# Designing a nanobody against a Bacteroidota dTTP/UTP pyrophosphatase

Target, dTTP/UTP pyrophosphatase: MLENLEKYKIILASNSPRRKELLSGLGIKYEVKTLPGIEETYPDTLKAEEIPLYIACEKAAAYRNTMHPDELIITADTIVWLDGVVMGKPHNEDDARQMLWKLSGKTHQVITGVCLTTVGAQRSFSAVTEVTFAELSDEEIDYYIRVYKPMDKAGSYGIQEWIGFIGVRGISGSYFNVMGLPVQRLYTELKKL

Starting nanobody, numbered sequentially along the chain: QVQLVESGGGLVQAGGSLRLSCVVSGSFSSNYLMGWYRQAPGKQRELVAAIKSDGSTDYVDSVKGRFTISKDNAKKTVYLQMNSLKPEDTADYFCNLFQFISDEGIVWGQGTQVTVSS

Here is the predicted structure of the unmutated complex.
């Protein structure tokens, strides 16, 4: 499958272990390549899917200056979006605790923007998954932070971890998107190339 | 295919004003972000001001109160009014267009030079 991609050297522009695992699940050959010094800033006027789309395309622009003609570069960005606010990576444990308190008992969106870049073209798309948390007790939140240390994760959680087992009542959309890459939608877009 | 053409750059004395224009040709989405960026010699390109299709704006702190971004939908044009110019505003100024979901990604103009003499 995806034989139309045989002409490309596919580059995943991410060091995320989760994105590597997810892309490997498509059964395609790729390399990991990241560039230092890429900024992940965006204008404050952006909201929801606009944010990760902008960031994914901004990352892609950095690679375009040095990319080879046969390369297909995949960039992505994932945010947790609740009540008009991006829940980023926590700065400390108190920040993580506050994020989980805000997510508790609510439905939030996990939104990934993906940008596919060749020397001749770019294509971008977003994927949204709604995640509904049960009410989480203070004890459950403190235990999760202490044991799992979710300091490297947007929204201070990984759905594949204990908190997903005890705290996620349901999802609408791709589970894999919550992990960081909407691989079903990516597969569909890759077939169009 | 969308193309952007900047104009209005030039040489100006400190304290003076310039108005940059960015004209968009071709068909593009009604949901977009346009921005003005600048790049001084030897420096990274930086955001100066941005405007969304809904009219909301954002500015880098160093230009707040001095620069104004605006748009004219009928003319497919975005402006940067630059007042109270300082020598540190000297740079190449670029506009861009981001349509969020498109086959073109972020489209850049060719740039227009602004030089502010003391």
């Amino acid at each position: 499958m995806l034989e139309n991609l045989e002409k490309y050297k596919i580059i995943l522009a991410s060091n995320s272990p989760r994105r590597k695992e997810l892309l490997s699940g498509l059964g395609i050959k790729y390399e990991v390549k990241t560039l230092p010094g890429i900024e992940e800033t965006y204008p404050d006027t952006l909201k929801a899917e606009e944010i990760p789309l902008y960031i994914a395309c901004e990352k892609a622009a950095a690679y375009r200056n040095t990319m080879h003609p046969d390369e297909l570069i995949i960039t992505a960005d994932t945010i947790v979006w609740l009540d008009g606010v991006v829940m980023g990576k926590p700065h400390n444990e108190d920040d993580a605790r506050q994020m989980l308190w805000k997510l508790s008992g609510k439905t939030h969106q996990v939104i990934t923007g993906v940008c596919l870049t060749t020397v001749g073209a770019q294509r971008s798309f977003s994927a949204v998954t709604e995640v509904t948390f049960a009410e989480l007790s203070d004890e459950e939140i403190d235990y999760y932070i202490r044991v799992y240390k979710p300091m490297d994760k947007a929204g201070s959680y990984g759905i594949q971890e204990w908190i997903g087992f005890i705290g996620v009542r349901g999802i609408s959309g791709s589970y894999f998107n919550v992990m960081g890459l909407p691989v079903q939608r990516l597969y569909t877009e890759l077939k169009k190339l | 295919q969308v193309q952007l053409v900047e104009s209005g750059g030039g040489l100006v004395q400190a304290g003076g004003s310039l108005r940059l224009s960015c004209v968009v040709s071709g068909s593009f989405s009604s949901n977009y972000l346009m921005g003005w960026y600048r790049q001084a010699p030897g420096k990274q390109r930086e955001l100066v001001a941005a405007i969304k299709s809904d009219g909301s704006t954002d500015y880098v702190d160093s230009v707040k109160g001095r620069f104004t971004i605006s748009k004219d939908n009928a003319k497919k044009t975005v402006y940067l009014q630059m007042n109270s110019l300082k020598p540190e505003d000297t740079a190449d100024y670029f506009c861009n267009l981001f349509q969020f979901i498109s086959d073109e990604g972020i489209v850049w103009g060719q740039g227009t030079q602004v030089t502010v003499s003391s």

All structures and binding outcomes here are computed predictions, with no measurements behind them.

## Trial 1: F100Y

The predicted outcome for F100Y, compared with the starting design, is a large loss. In the binder's CDR3, F100 packs against target L46 and E50, and its backbone hydrogen-bonds to target S124. Tyrosine only adds a hydroxyl, yet the variant has no reliable binding pose. The site may have little tolerance for a polar group on this side chain.

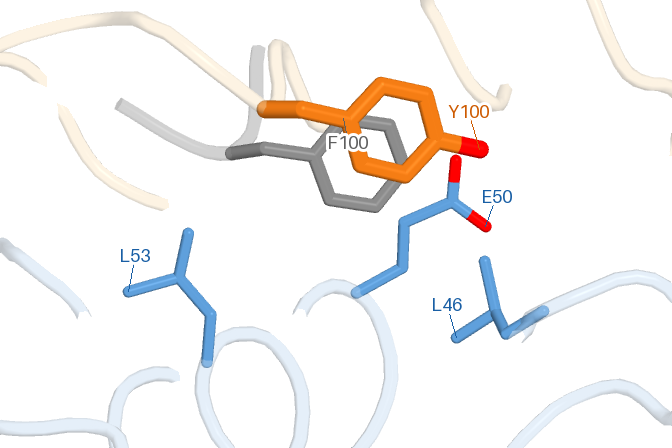
F100Y near target L46, E50 and L53, with the old side chain in gray, the new one in orange and target residues in blue. The close-ups each come from a single predicted structure, whose polar contacts are dashed; a bond that most other predictions lack is treated as absent in the text.

## Trial 2: I106Q

The short version for I106Q: likely better binding. In CDR3, I106 rests against target C57, whereas glutamine hydrogen-bonds to neighboring E58. A polar partner for that acidic helix residue plausibly outweighs what goes missing: binder F100's bond to target S124 and binder I101's packing against target L53. The I106Q variant becomes the working design.

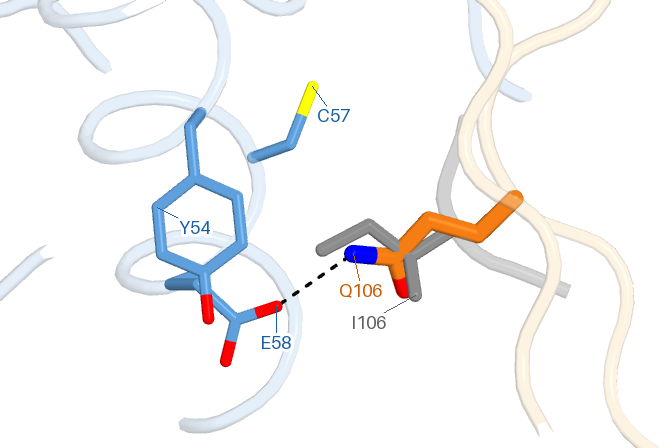
I106Q beside target Y54, C57 and E58.

## Trial 3: G105P

The G105P variant is predicted to bind far less strongly than the working design. Neither residue makes a lasting target contact at this CDR3 position, but the binder's pose moves. Proline restricts the backbone much more than glycine does, so it may reshape the loop unfavorably in this sequence.

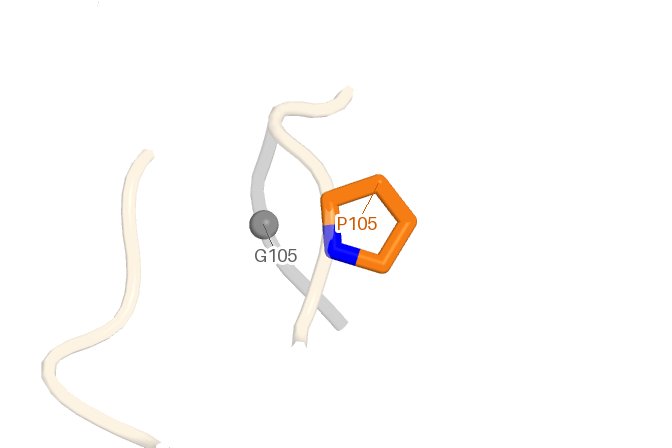
G105P, with the old binder laid onto the new pose and no target residue close enough to draw.

## Trial 4: F98K

F98K leaves the binder's modelled hold on the target much looser. The CDR3 phenylalanine lies against target Y54 and C57, and with lysine the model finds no convincing pose. In this loop, giving up the aromatic ring probably costs more than a charged chain can recover.

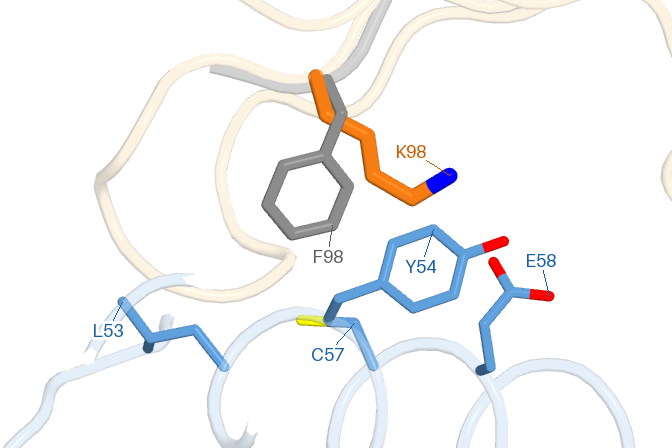
F98K, laid onto the earlier design's pose, with target L53, Y54, C57 and E58.

## Trial 5: L33I

The L33I variant shows reduced predicted binding. In CDR1, L33 contacts target L46 and Y54. Isoleucine keeps both and also reaches P43, but binder Q106 loses its hydrogen bond to target E58. Branching closer to the backbone may disturb the fit even though the side chain stays hydrophobic.

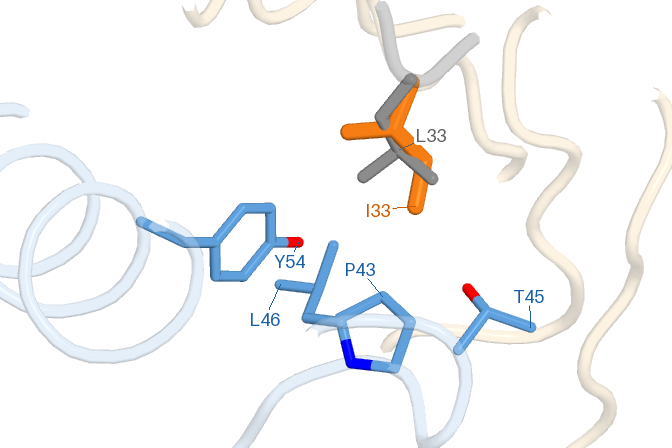
L33I among target P43, T45, L46 and Y54.

## Trial 6: F98K, E104L and G105P

Taken together, F98K, E104L and G105P come out as a predicted loss. Binder K98 keeps the phenylalanine's contacts with target Y54 and C57 and adds a salt bridge to E58. Binder positions 104 and 105 previously had no stable contacts, but L104 now grazes target S124 and P105 sits against target Q122.

Binder Q106 moves from target E58 to C57 and Q122, while binder D58 stops packing against target D44. The setback is milder than with F98K or G105P alone, which suggests that these CDR3 replacements depend on one another.

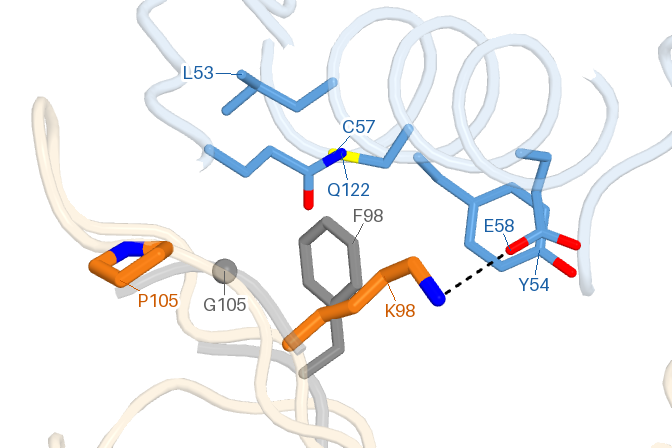
F98K and G105P with target L53, Y54, C57, E58 and Q122.

## Trial 7: D54W

For D54W, expect much worse binding. The CDR2 aspartate has no persistent target contact, yet tryptophan leaves the complex without a dependable pose. The contacts do not explain this, though aspartate may help shape the CDR2 turn.

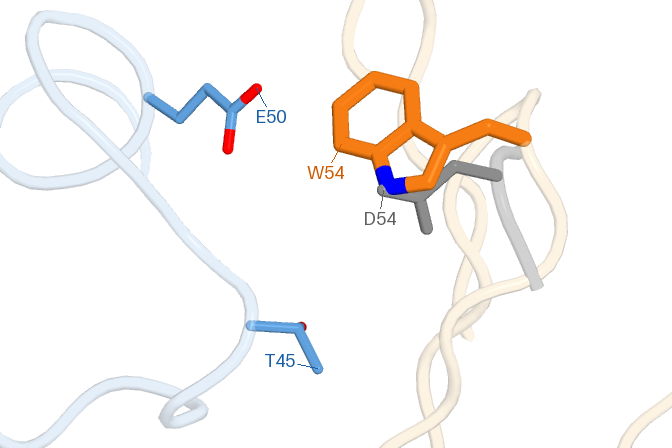
D54W near target T45 and E50.

## Trial 8: E104L

The E104L variant is predicted to bind about as strongly as the working design. Binder E104 has no regular partner on the target. With leucine, the backbone at this position hydrogen-bonds to target S124, while binder Q106 loses its bond to target E58. The two changes may roughly cancel, and E104 stays.

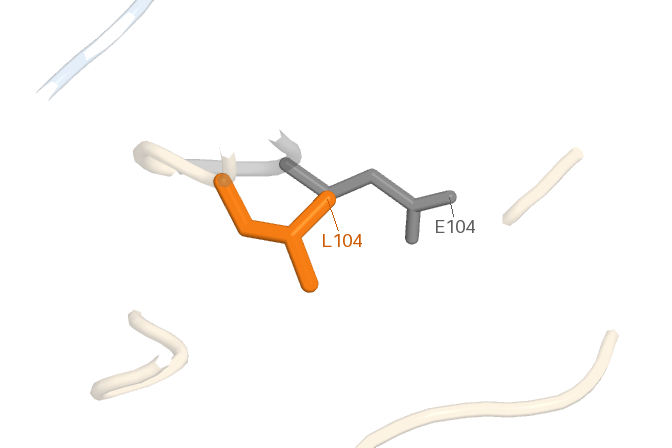
E104L, with no target residue close enough to draw.

## Trial 9: D103Q

D103Q leaves the computed hold on the target about as it was. The CDR3 aspartate forms a salt bridge with target R123. Glutamine hydrogen-bonds to that arginine instead and pairs backbone to backbone with target S124, although binder D58 loses its packing against target D44. A neutral polar group seems adequate here, but the working design keeps D103.

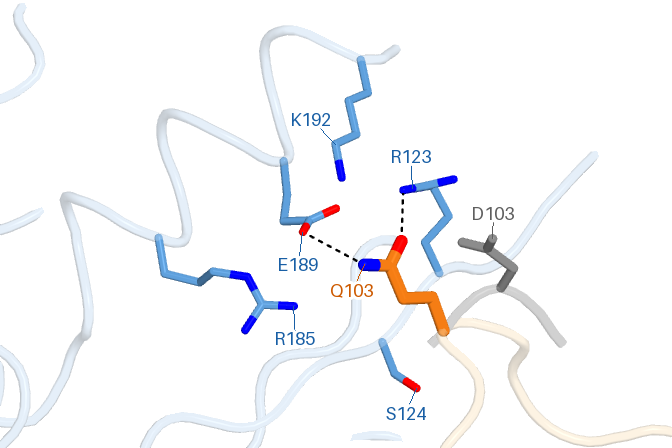
D103Q with target R123, S124, R185, E189 and K192.

## Trial 10: D54S

The D54S variant shows weaker binding in the model. Neither aspartate nor serine engages the target consistently, so the contacts offer no explanation. Since a small replacement and a large one both do worse, the binder's aspartate may matter for loop shape or charge.

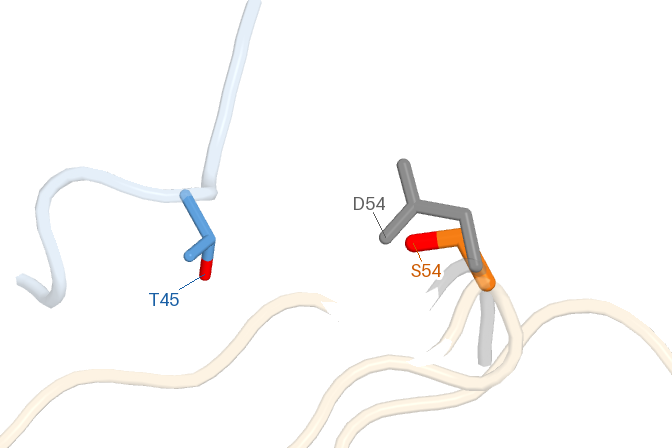
D54S near target T45.

## Trial 11: L33R, K52N and S56E

The predicted outcome for L33R, K52N and S56E together is a large loss. In the working design, binder L33 lies against target L46 and Y54. In CDR2, K52 and S56 both touch target T45, and K52 forms a salt bridge with target E50. The variant has no credible pose. It puts charge on a hydrophobic patch, removes a complementary charge and adds an acid near an acidic surface, but these effects cannot be separated here.

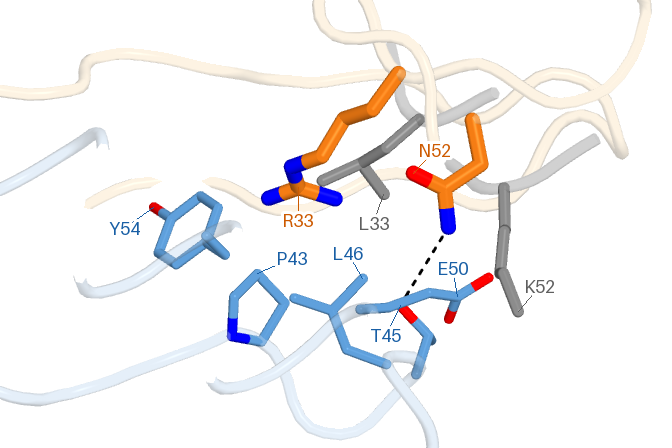
L33R and K52N with target P43, T45, L46, E50 and Y54.

## Trial 12: F100D

In short, F100D likely means far worse binding. The binder ring that covers target L46 and E50 gives way to a small acid, and no reliable pose emerges. Lost packing and repulsion from E50 are both plausible causes. Together with F100Y, this points to a preference for a nonpolar side chain.

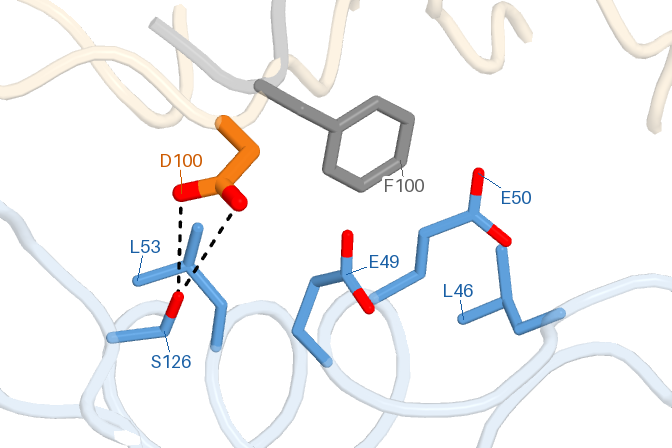
F100D near target L46, E49, E50, L53 and S126.

## Trial 13: F98K, S102G and G105P

The variant with F98K, S102G and G105P is predicted to bind more strongly than the working design, and takes its place. Binder K98 packs along target Y54, C57 and E58 and forms a salt bridge with E58. Binder G102 keeps serine's backbone pairing with target S124. Where G105 made no lasting contact, P105 nestles against target C57 and the strand residues Q122, R123 and S124.

Elsewhere, binder N31 gains a hydrogen bond to target E50, binder F100 reaches target L53, and binder E104 pairs its backbone with that of target Q122. Binder D58's packing against target D44 and binder Q106's bond to target E58 are lost.

Glycine's flexibility may let the loop accommodate proline and lie along the strand. However, S102G is never tested alone, and trial 6 also differs at position 104, so the credit belongs to the combination.

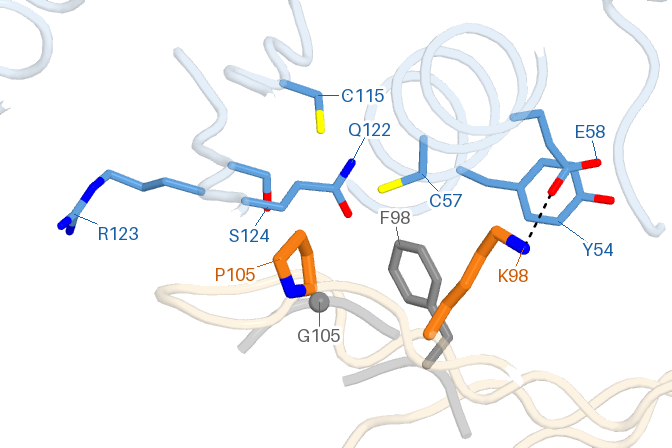
F98K and G105P with target Y54, C57, E58, C115, Q122, R123 and S124.

## Trial 14: E104L

On the new working design, E104L leaves the predicted hold far looser. Binder E104 now pairs with target Q122 through its backbone, and the leucine variant has no trustworthy pose. Leucine could make the same bond, so that contact does not explain the result. The replacement was neutral in trial 8, so its effect appears to depend on the surrounding loop.

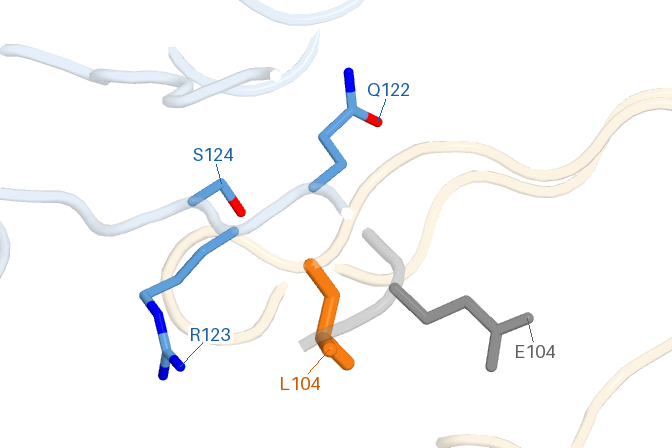
E104L, laid onto the earlier design's pose, with target Q122, R123 and S124.

## Trial 15: S56T, D58T and K98Y

The variant with S56T, D58T and K98Y shows sharply reduced predicted binding. In CDR2, T56 preserves the hydrogen bond to target T45, and T58 still contacts target P43 and D44 while removing a close pairing of like charges with D44. Binder Y98 packs against target Y54 and C57 but cannot replace lysine's salt bridge to E58.

The pose shifts, binder Y37 loses contact with target E58, and binder A50 leaves target P43. Losing the partners of E58 is a plausible cause, though no single replacement is isolated.

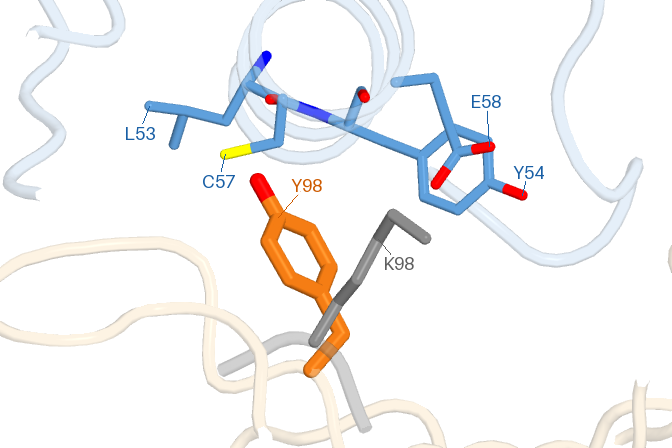
K98Y with target L53, Y54, C57 and E58.

## Trial 16: A50P, S56M and E104Q

The computed outcome for A50P, S56M and E104Q is a large loss. Binder P50 still touches target P43, and binder Q104 retains the backbone pairing with target Q122. Binder M56 only packs against target T45, where serine made a hydrogen bond. Binder D58 also loses its contact with target P43 and its bond to the backbone of D44. CDR2 appears to sit less well on this target loop, but the blame cannot be assigned to one replacement.

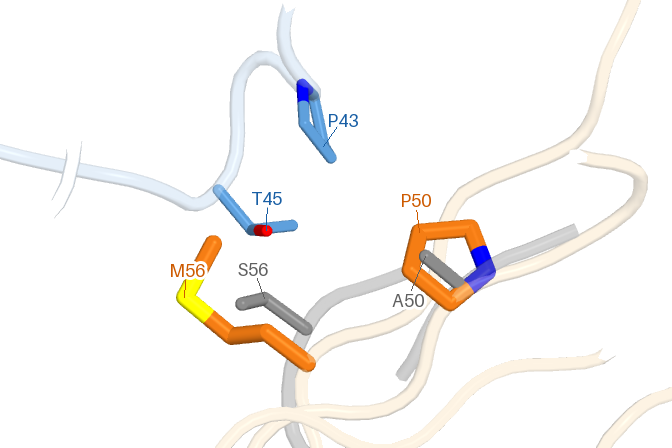
A50P and S56M beside target P43 and T45.

## Trial 17: L33R

The short version for L33R alone: likely much worse binding. Binder L33 fits against target L46 and Y54, and arginine yields no convincing pose. A long, charged side chain probably suits that hydrophobic patch poorly. Given the L33I result, shape seems to matter as well.

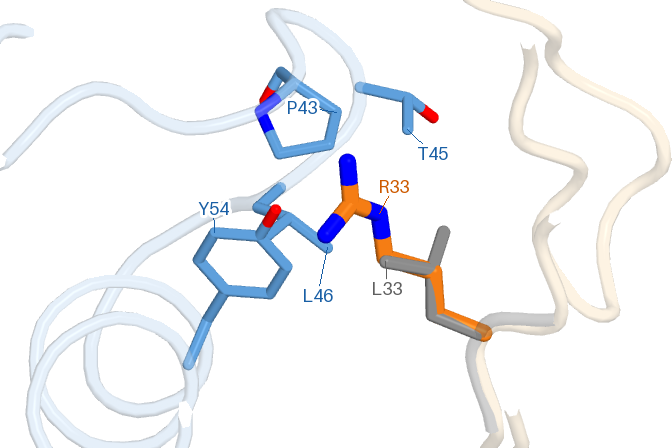
L33R, laid onto the earlier design's pose, with target P43, T45, L46 and Y54.

## Trial 18: I101T

The I101T variant is predicted to bind more strongly than the working design, and is carried forward. Both side chains only brush target S124 from CDR3, so the contacts do not account for the gain. A smaller, polar residue may simply suit a position with so little to pack against.

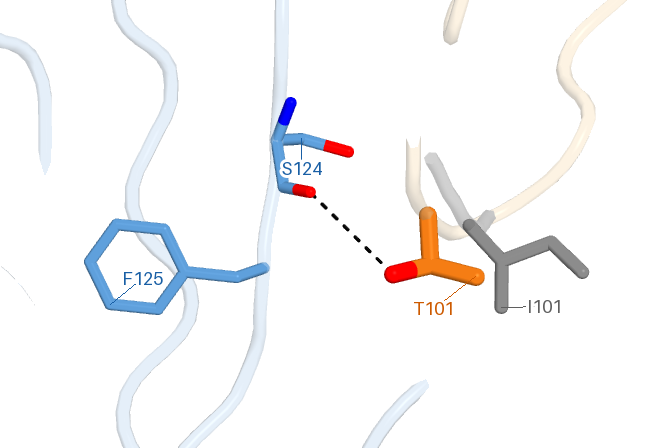
I101T near target S124 and F125.

## What this target wants from a binder

The best design overall carries F98K, I101T, S102G, G105P and I106Q, all in CDR3. It has a confidently modelled interface and is predicted to bind far better than the starting nanobody.

Final sequence: QVQLVESGGGLVQAGGSLRLSCVVSGSFSSNYLMGWYRQAPGKQRELVAAIKSDGSTDYVDSVKGRFTISKDNAKKTVYLQMNSLKPEDTADYFCNLKQFTGDEPQVWGQGTQVTVSS

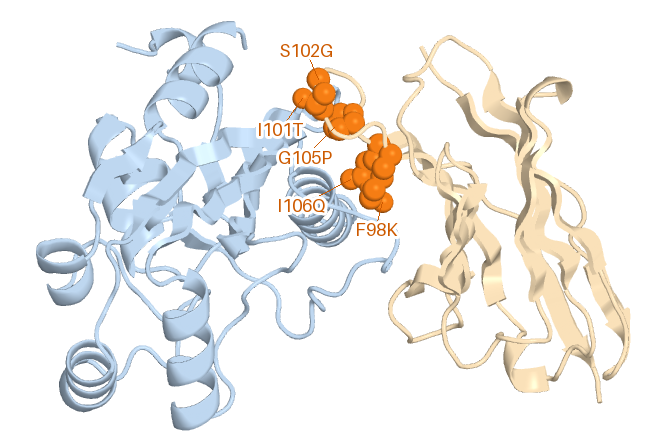
The final complex, with the target in pale blue, the binder in pale orange and side chains that differ from the start as orange spheres.

The predictions favor nonpolar cover for target L46, L53 and Y54, supplied by binder L33 and F100, with polar partners for the nearby acids. Target E50 pairs with binder N31 and K52, and target E58 with binder Y37 and K98. On the target's P43 to T45 loop, the models keep binder L47, K52 and D58 in contact.

Along the target's Q122 to S124 strand, the predictions favor backbone pairing from binder G102 and E104, packing from P105, and a polar partner for R123 at position 103, either aspartate or glutamine. Binder Q106 links target C57 and Q122, and threonine is preferred to isoleucine at binder position 101.

The models disfavor polar replacements for binder F100, arginine or isoleucine at 33, tryptophan or serine at 54, and leucine at 104 in the remodelled loop. They also disfavor adding K98 or P105 singly: those residues improve predicted binding only when introduced together with G102.